Side-chain changes in a minibinder against a phage protein

A binder for the PhiE125 gp8 family phage protein from Alphaproteobacteria faced a mixed surface, where strands and loops placed aromatic and aliphatic groups beside acids and hydroxyls. It had to cover the greasy parts while giving any buried polar group a partner. Nothing was measured at the bench: the structures were computed, and each effect was judged from a prediction model's score for the interface.

Target sequence: MKAELSELTQFEASPAEYPPVEGVTGDLLATCWQRIEHFIARRFGSRAVVWTLTSEGGEWRPPLGPIIAVTEAFRWCDGDWQPYTITRGPFGLLLPPGHVQIDASVGTVSLQLPSSVESAVQRLAAYLESESAVPAGARSYRANVGQLSESISADPAHMAKAIHNSGAADLLRKYRRA

Starting 71-residue minibinder: HHSFGNRTFNFDKKKDEEKLERLKSLWREYDPEAFAKMTDKEIIENEPRIVLKVARASGRSMHEVADEVQR

In silico complex, binder last:
């Protein structure tokens, strides 16, 4: 049984380091991982996440995974956050009704990458490099309007196209959370 | 209403460094013992947990503390 939610916020850390991928370095590596992880909702580098939500009770599958651990969980009781022991169901976390706050870690403890995921990062990186290899005027335009370049890259339709057009989406299919 | 990720773009390294220094300053103020035991990597990876703990200690919401860190 899936919990009905009326409100959800998610505060997810950036990992300090993404898993290394041959031939992809620096800001490009971080950009590729950020987009791939958001596309598949699966995390490879471990990081903290805090969810704050209003639940009608029942089982909730967190929007990110896999869950390494729940460090603490809290219920809003008597005007304050009270710690409580969260339990798992077969499909997610069992939530009481009311306001709940969950301090968790997501990702994996091992950074051994499946080869298809590594290839997906490499393909996306090559695709993005070919986009940024535009005429000097356009490259200067992107540098001068960094927010515009970020907005284009953050556009869900543009990100979905890049992941598909690079061929990364096919390699990621079995790791994508449904 | 829920949200995923953040609005931070990766090639504004000066802004990311300023954010980290603000987070470190807040954490040092509210839990100097824990701060002293953590590397910068650990602070980055634990930002939401740090923000939660600062919010609890200061009587503020996580959104208020997160906004202060982000500016």
């Amino acid at each position: 049984m899936k919990a009905e939610l009326s409100e959800l916020t998610q505060f997810e850390a950036s990992p300090a380091e993404y898993p290394p991928v041959e031939g992809v370095t620096g800001d490009l590596l971080a950009t590729c991982w950020q987009r791939i992880e958001h596309f598949i909702a699966r995390r490879f580098g471990s990081r903290a996440v805090v969810w704050t939500l209003t639940s009608e009770g029942g089982e909730w599958r967190p929007p990110l995974g896999p869950i390494i651990a729940v460090t603490e969980a809290f219920r809003w009781c008597d005007g304050d956050w009270q710690p409580y022991t969260i339990t798992r169901g077969p499909f997610g976390l069992l939530l009481p009704p009311g306001h709940v706050q969950i301090d968790a870690s997501v990702g994996t403890v091992s950074l051994q990458l499946p080869s298809s995921v590594e290839s997906a990062v490499q393909r996306l990186a090559a695709y993005l490099e070919s986009e940024s290899a535009v005429p000097a005027g356009a490259r200067s335009y992107r540098a001068n309007v960094g927010q515009l370049s970020e907005s284009i890259s953050a556009d869900p339709a543009h990100m979905a196209k890049a992941i598909h057009n690079s061929g990364a989406a096919d390699l990621l299919r079995k790791y994508r959370r449904a | 209403h829920h949200s995923f990720g953040n609005r931070t773009f990766n090639f504004d390294k000066k802004k990311d460094e300023e954010k980290l220094e603000r987070l470190k300053s807040l954490w040092r103020e509210y839990d100097p013992e824990a701060f002293a035991k953590m590397t910068d990597k650990e602070i980055i990876e634990n930002e939401p947990r740090i923000v939660l703990k600062v919010a609890r200690a200061s009587g503020r919401s996580m959104h208020e503390v997160a906004d202060e860190v982000q500016r």

The binder's third helix made most of the initial contacts. Each step changed the incumbent, the best design so far, and a variant was carried forward only if it ranked higher.

Step 1 introduced N10I and H63E, and the ranking was essentially unchanged. The pose shifted, but neither binder position, one in a loop and one in the fourth helix, held a steady target contact before or after.

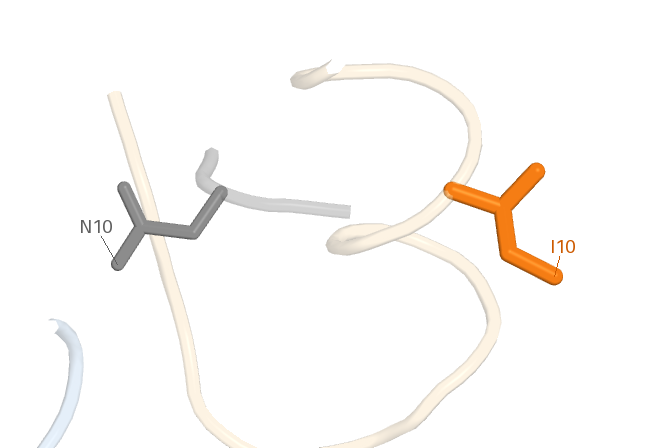
N10I, with the old binder laid onto the new pose, the old side chain gray and the new one orange; target residues, blue in these close-ups, are too distant to appear. Only one of the repeated predictions is pictured each time, with dashes for its possible hydrogen bonds; the text follows the consensus of the predictions, so the two can differ.

Step 2 combined F9K with P48L and ranked far worse, with no reliable pose. Binder F9 had only grazed the target, whereas P48, in the third helix, had nestled against target F11, E12, A13, A48, V49 and V50. Leucine may have crowded that spot, though the paired changes could not be separated.

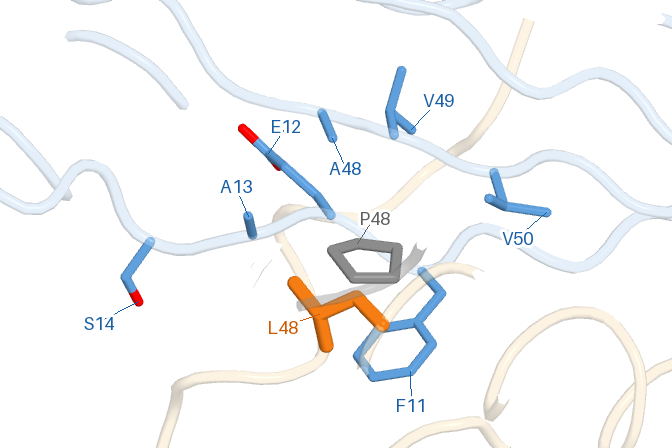
P48L laid onto the earlier pose, among target F11, E12, A13, S14, A48, V49 and V50.

In step 3, P48I alone had a large negative predicted effect. The model again could not place the binder with confidence. Isoleucine is hydrophobic, like much of this patch, so the likely trouble was its branched bulk in a space that had fitted proline's compact ring.

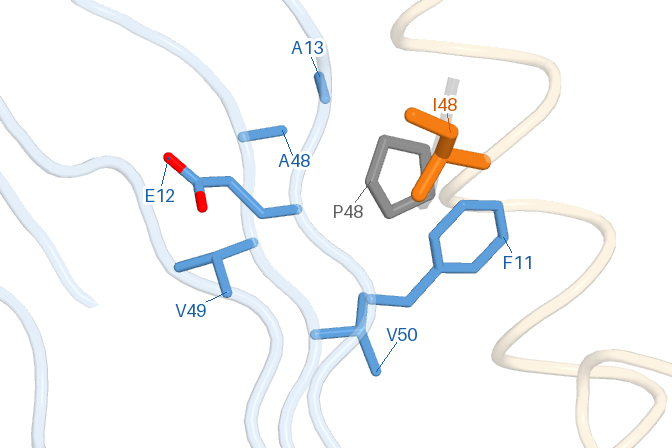
P48I laid onto the earlier pose, among target F11, E12, A13, A48, V49 and V50.

With H2V and R56E, step 4 was far inferior by the score and gave no dependable pose. Binder H2 had merely brushed target L8, but R56 had lain against target W81 and hydrogen-bonded to Q101. A shorter, negative glutamate would poorly replace arginine beside an aromatic ring, making R56E the likelier, though unproven, cause.

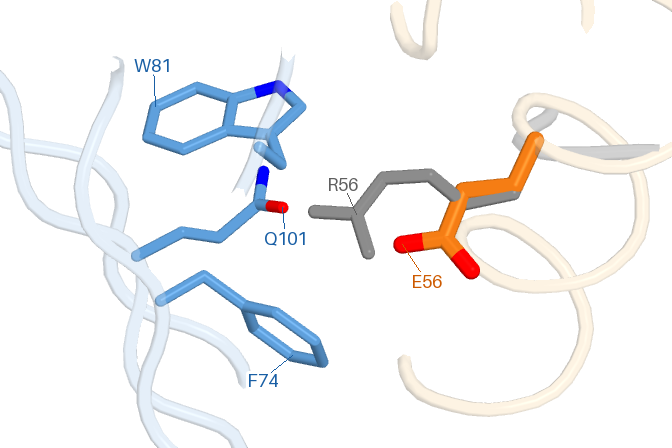
R56E laid onto the earlier pose, near target F74, W81 and Q101.

Step 5 made the change F9Y, and the design ranked higher. Phenylalanine in this binder loop had scarcely reached target Q147 and E150; in a shifted pose, tyrosine packed against target R35 and H38. Its hydroxyl may have suited the ring to these polar neighbors. This variant became the incumbent.

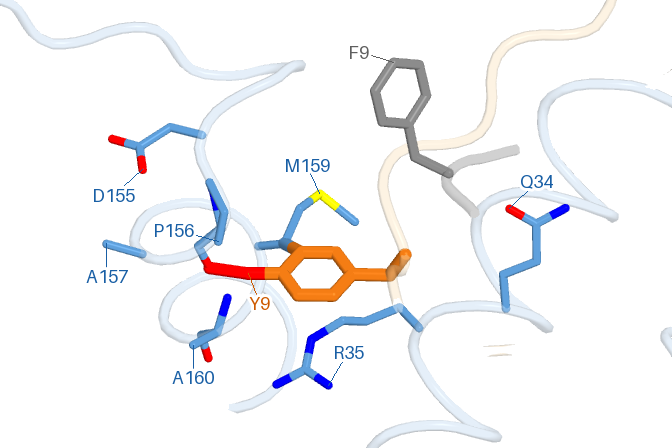
F9Y, with the old binder laid onto the new pose, near target Q34, R35, D155 and P156.

The predicted effect of E45W, in step 6, was strongly negative. Binder E45, in the third helix, had packed against target P15 and A16 and made a backbone hydrogen bond with target A48. Tryptophan kept the bond and the A16 contact but lost P15 as the pose moved, perhaps because its large ring fitted poorly so near the target's backbone.

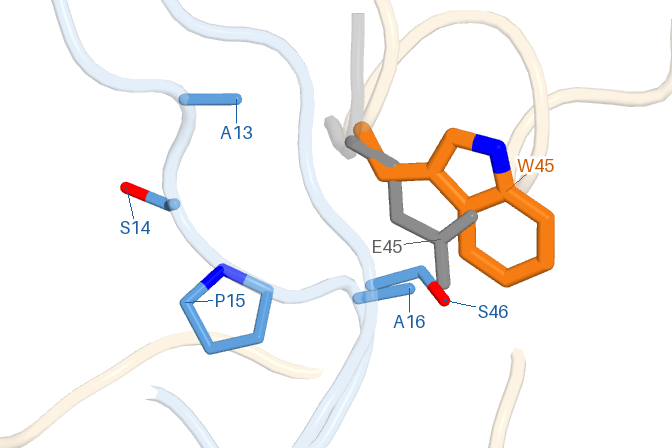
E45W beside target A13, S14, P15, A16 and S46.

Step 7 tested R49Q, which ranked much lower and left the pose uncertain. Binder R49, also in the third helix, had formed a salt bridge with target D103 and hydrogen bonds with T71 and S105. Glutamine can donate hydrogen bonds, but it presumably lacked the reach and charge this cluster needed.

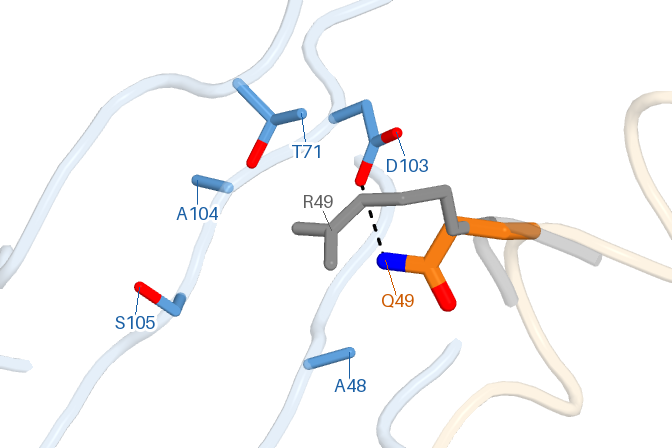
R49Q near target T71, D103, A104 and S105.

Step 8 paired N10W with M62E and was markedly inferior by the score. Binder N10 had rested on target A154 in this incumbent, while tryptophan only skimmed T31 in a shifted pose. Binder M62 had covered target F11 and V50; glutamate left them and hydrogen-bonded to Q101. Trading hydrophobic cover for a charge plausibly hurt, although neither change was isolated.

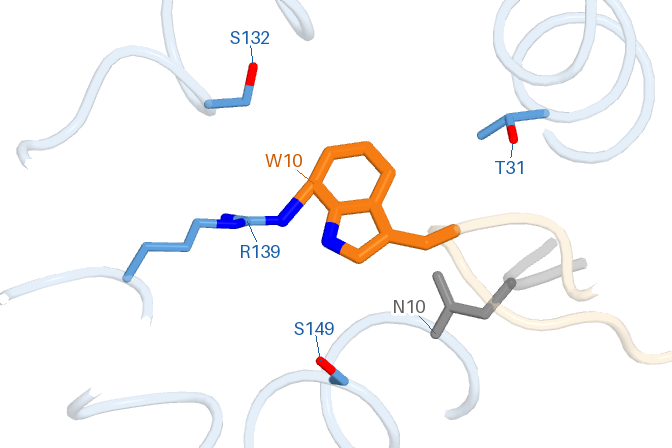
N10W, with the old binder laid onto the new pose, near target T31, S132, R139 and S149.

E47K and L52F followed in step 9, with a large negative predicted effect. Binder position 47 gave up its packing on target F11 and only brushed A13. Phenylalanine at 52 kept leucine's contacts with target F74 and Q101 and added V50. However, the pose shifted, binder K41 lost its salt bridge to target E17, and binder R56 lost target W81 and Q101. The local gain apparently did not cover these losses.

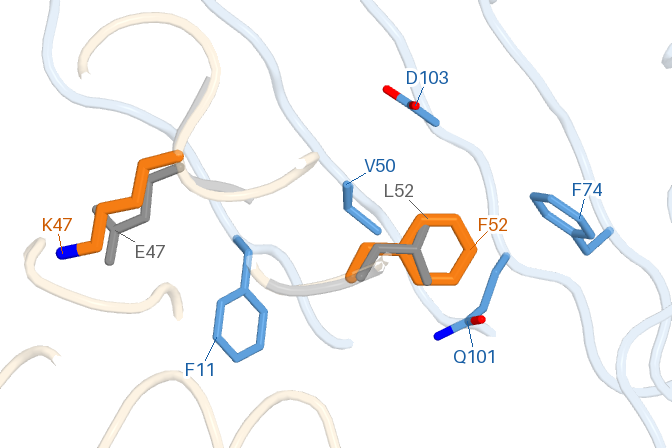
L52F and E47K, with target F11, V50, F74, Q101 and D103.

Step 10 joined K41V to R49Q and ranked far worse, without a credible pose. Valine could not keep binder K41's salt bridge to target E17, but R49Q had already been as damaging alone, so little could be learned about position 41.

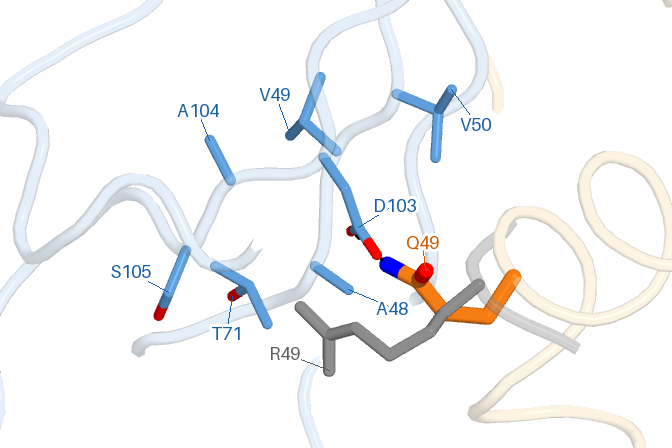
R49Q near target A48, T71, D103 and S105.

In step 11, E45A and P48A together were superior by the score. Binder A45 kept the contact with target A16 and the backbone hydrogen bond to target A48, a bond that needs no particular side chain. The alanine at binder position 48 still packed against target F11, A48, V49 and V50, though no longer E12 or A13. Binder E47 gained target A13 and binder R49 gained target A48, while binder I44 left target A16. Small side chains may have let the helix settle more comfortably, but neither change could be credited alone. Both joined F9Y in the incumbent.

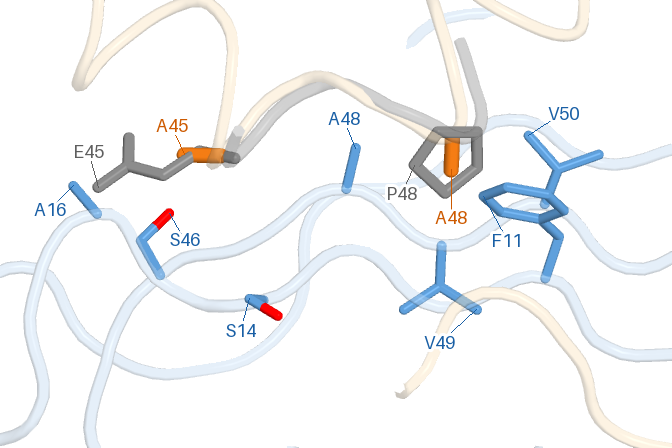
P48A and E45A, with target F11, A16, A48, V49 and V50.

Step 12, with N10M and M62W, ranked worse. Binder position 10 lost a faint contact with target Q34. Tryptophan at 62 kept target F11, exchanged V50 for T9 and T52, and hydrogen-bonded to T52. The pose moved and binder R56 left target F74, suggesting that the ring found its new partners at a cost to the existing fit.

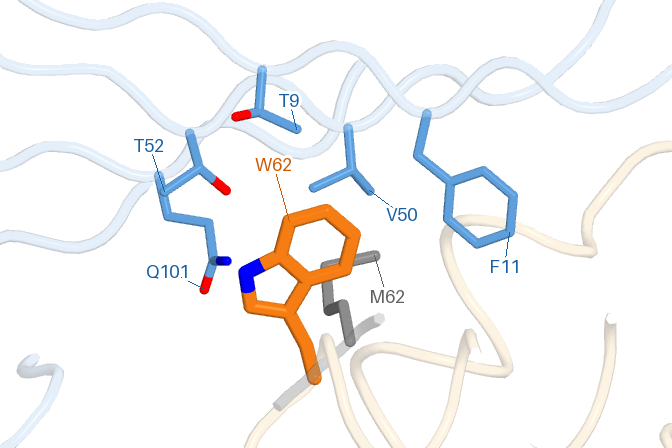
M62W among target T9, F11, V50, T52 and Q101.

The predicted effect of S3G and N10P, in step 13, was neutral. Light contacts from binder S3 to target Q10 and from binder N10 to target Q34 disappeared as the pose shifted, so they probably contributed little. The incumbent stayed.

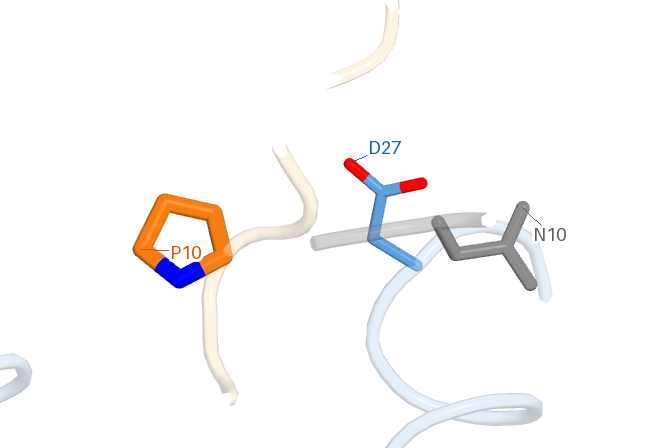
N10P, with the old binder laid onto the new pose, near target D27.

Step 14 brought A48I and R49H, which ranked far lower and yielded no trustworthy pose. Isoleucine returned bulk to the tight spot by target F11 and V50, while the short, mostly neutral histidine was unlikely to reproduce arginine's bridge to target D103. Either could have been enough.

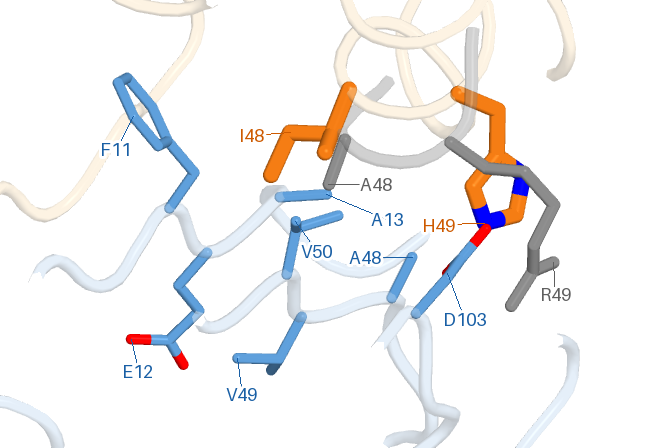
A48I and R49H, with target F11, A48, V49, V50 and D103.

R7K, in step 15, ranked level with the incumbent and was not kept. Arginine in this binder loop had hardly touched target S14, and lysine preserved the charge without any steady contact.

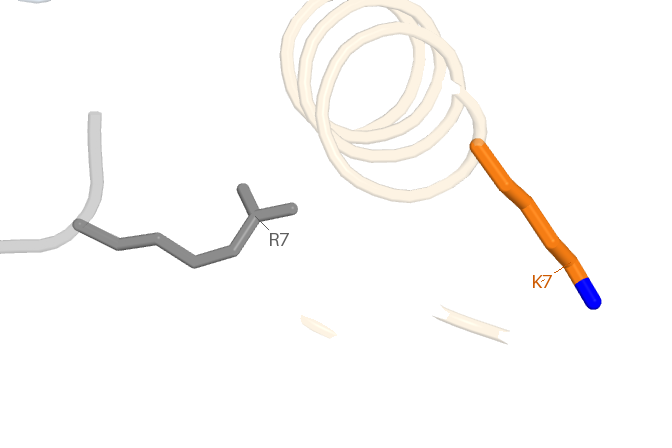
R7K, with the old binder laid onto the new pose and no target residue near enough to draw.

Step 16 tried K41I alone, and it was far inferior by the score. Isoleucine still packed against target A16, but the salt bridge to target E17 vanished and the pose shifted. This implied that lysine's charge mattered beyond its packing.

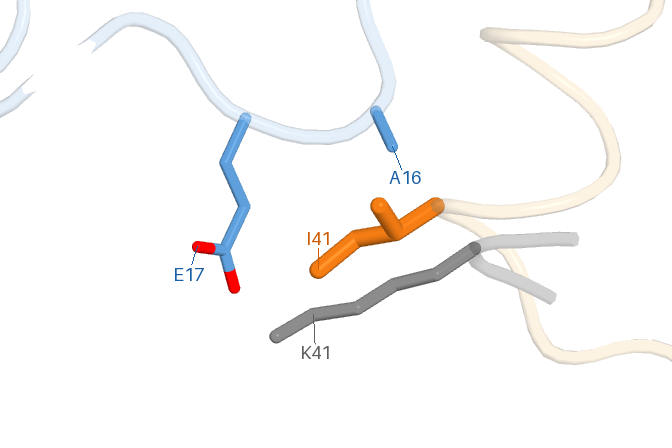
K41I beside target A16 and E17.

The best design overall came from step 11, carried F9Y, E45A and P48A, and ranked better than the start: HHSFGNRTYNFDKKKDEEKLERLKSLWREYDPEAFAKMTDKEIIANEARIVLKVARASGRSMHEVADEVQR

Its predicted interface was confident and included backbone hydrogen bonds from binder H2 and F4 to target L8 and Q10. Binder Y9 no longer held a steady target contact, so its earlier packing may not have explained its benefit.

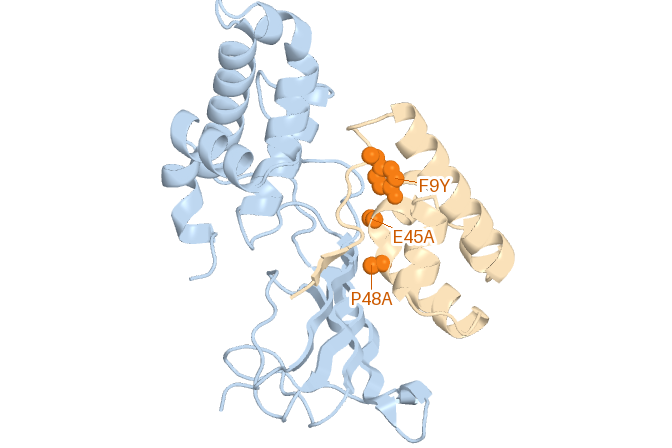
The whole final complex, with the target pale blue, the binder pale orange and side chains that differ from the start as orange spheres.

The predictions favored an interface carried by the binder's third helix, with arginine at 49 for target D103, T71 and S105, and lysine at 41 for target E17. They favored small residues at 45 and 48, where the helix lay close to the target. On evidence from paired changes only, they also supported keeping binder E47 against target F11, L52 by target V50, R56 by target W81 and Q101, and M62 over target F11 and V50. Tyrosine was preferred to phenylalanine at binder position 9, while 3, 7, 10 and 63 tolerated some substitutions. The changes to avoid were added bulk at 45 or 48 and loss of the positive charges facing the target's acids.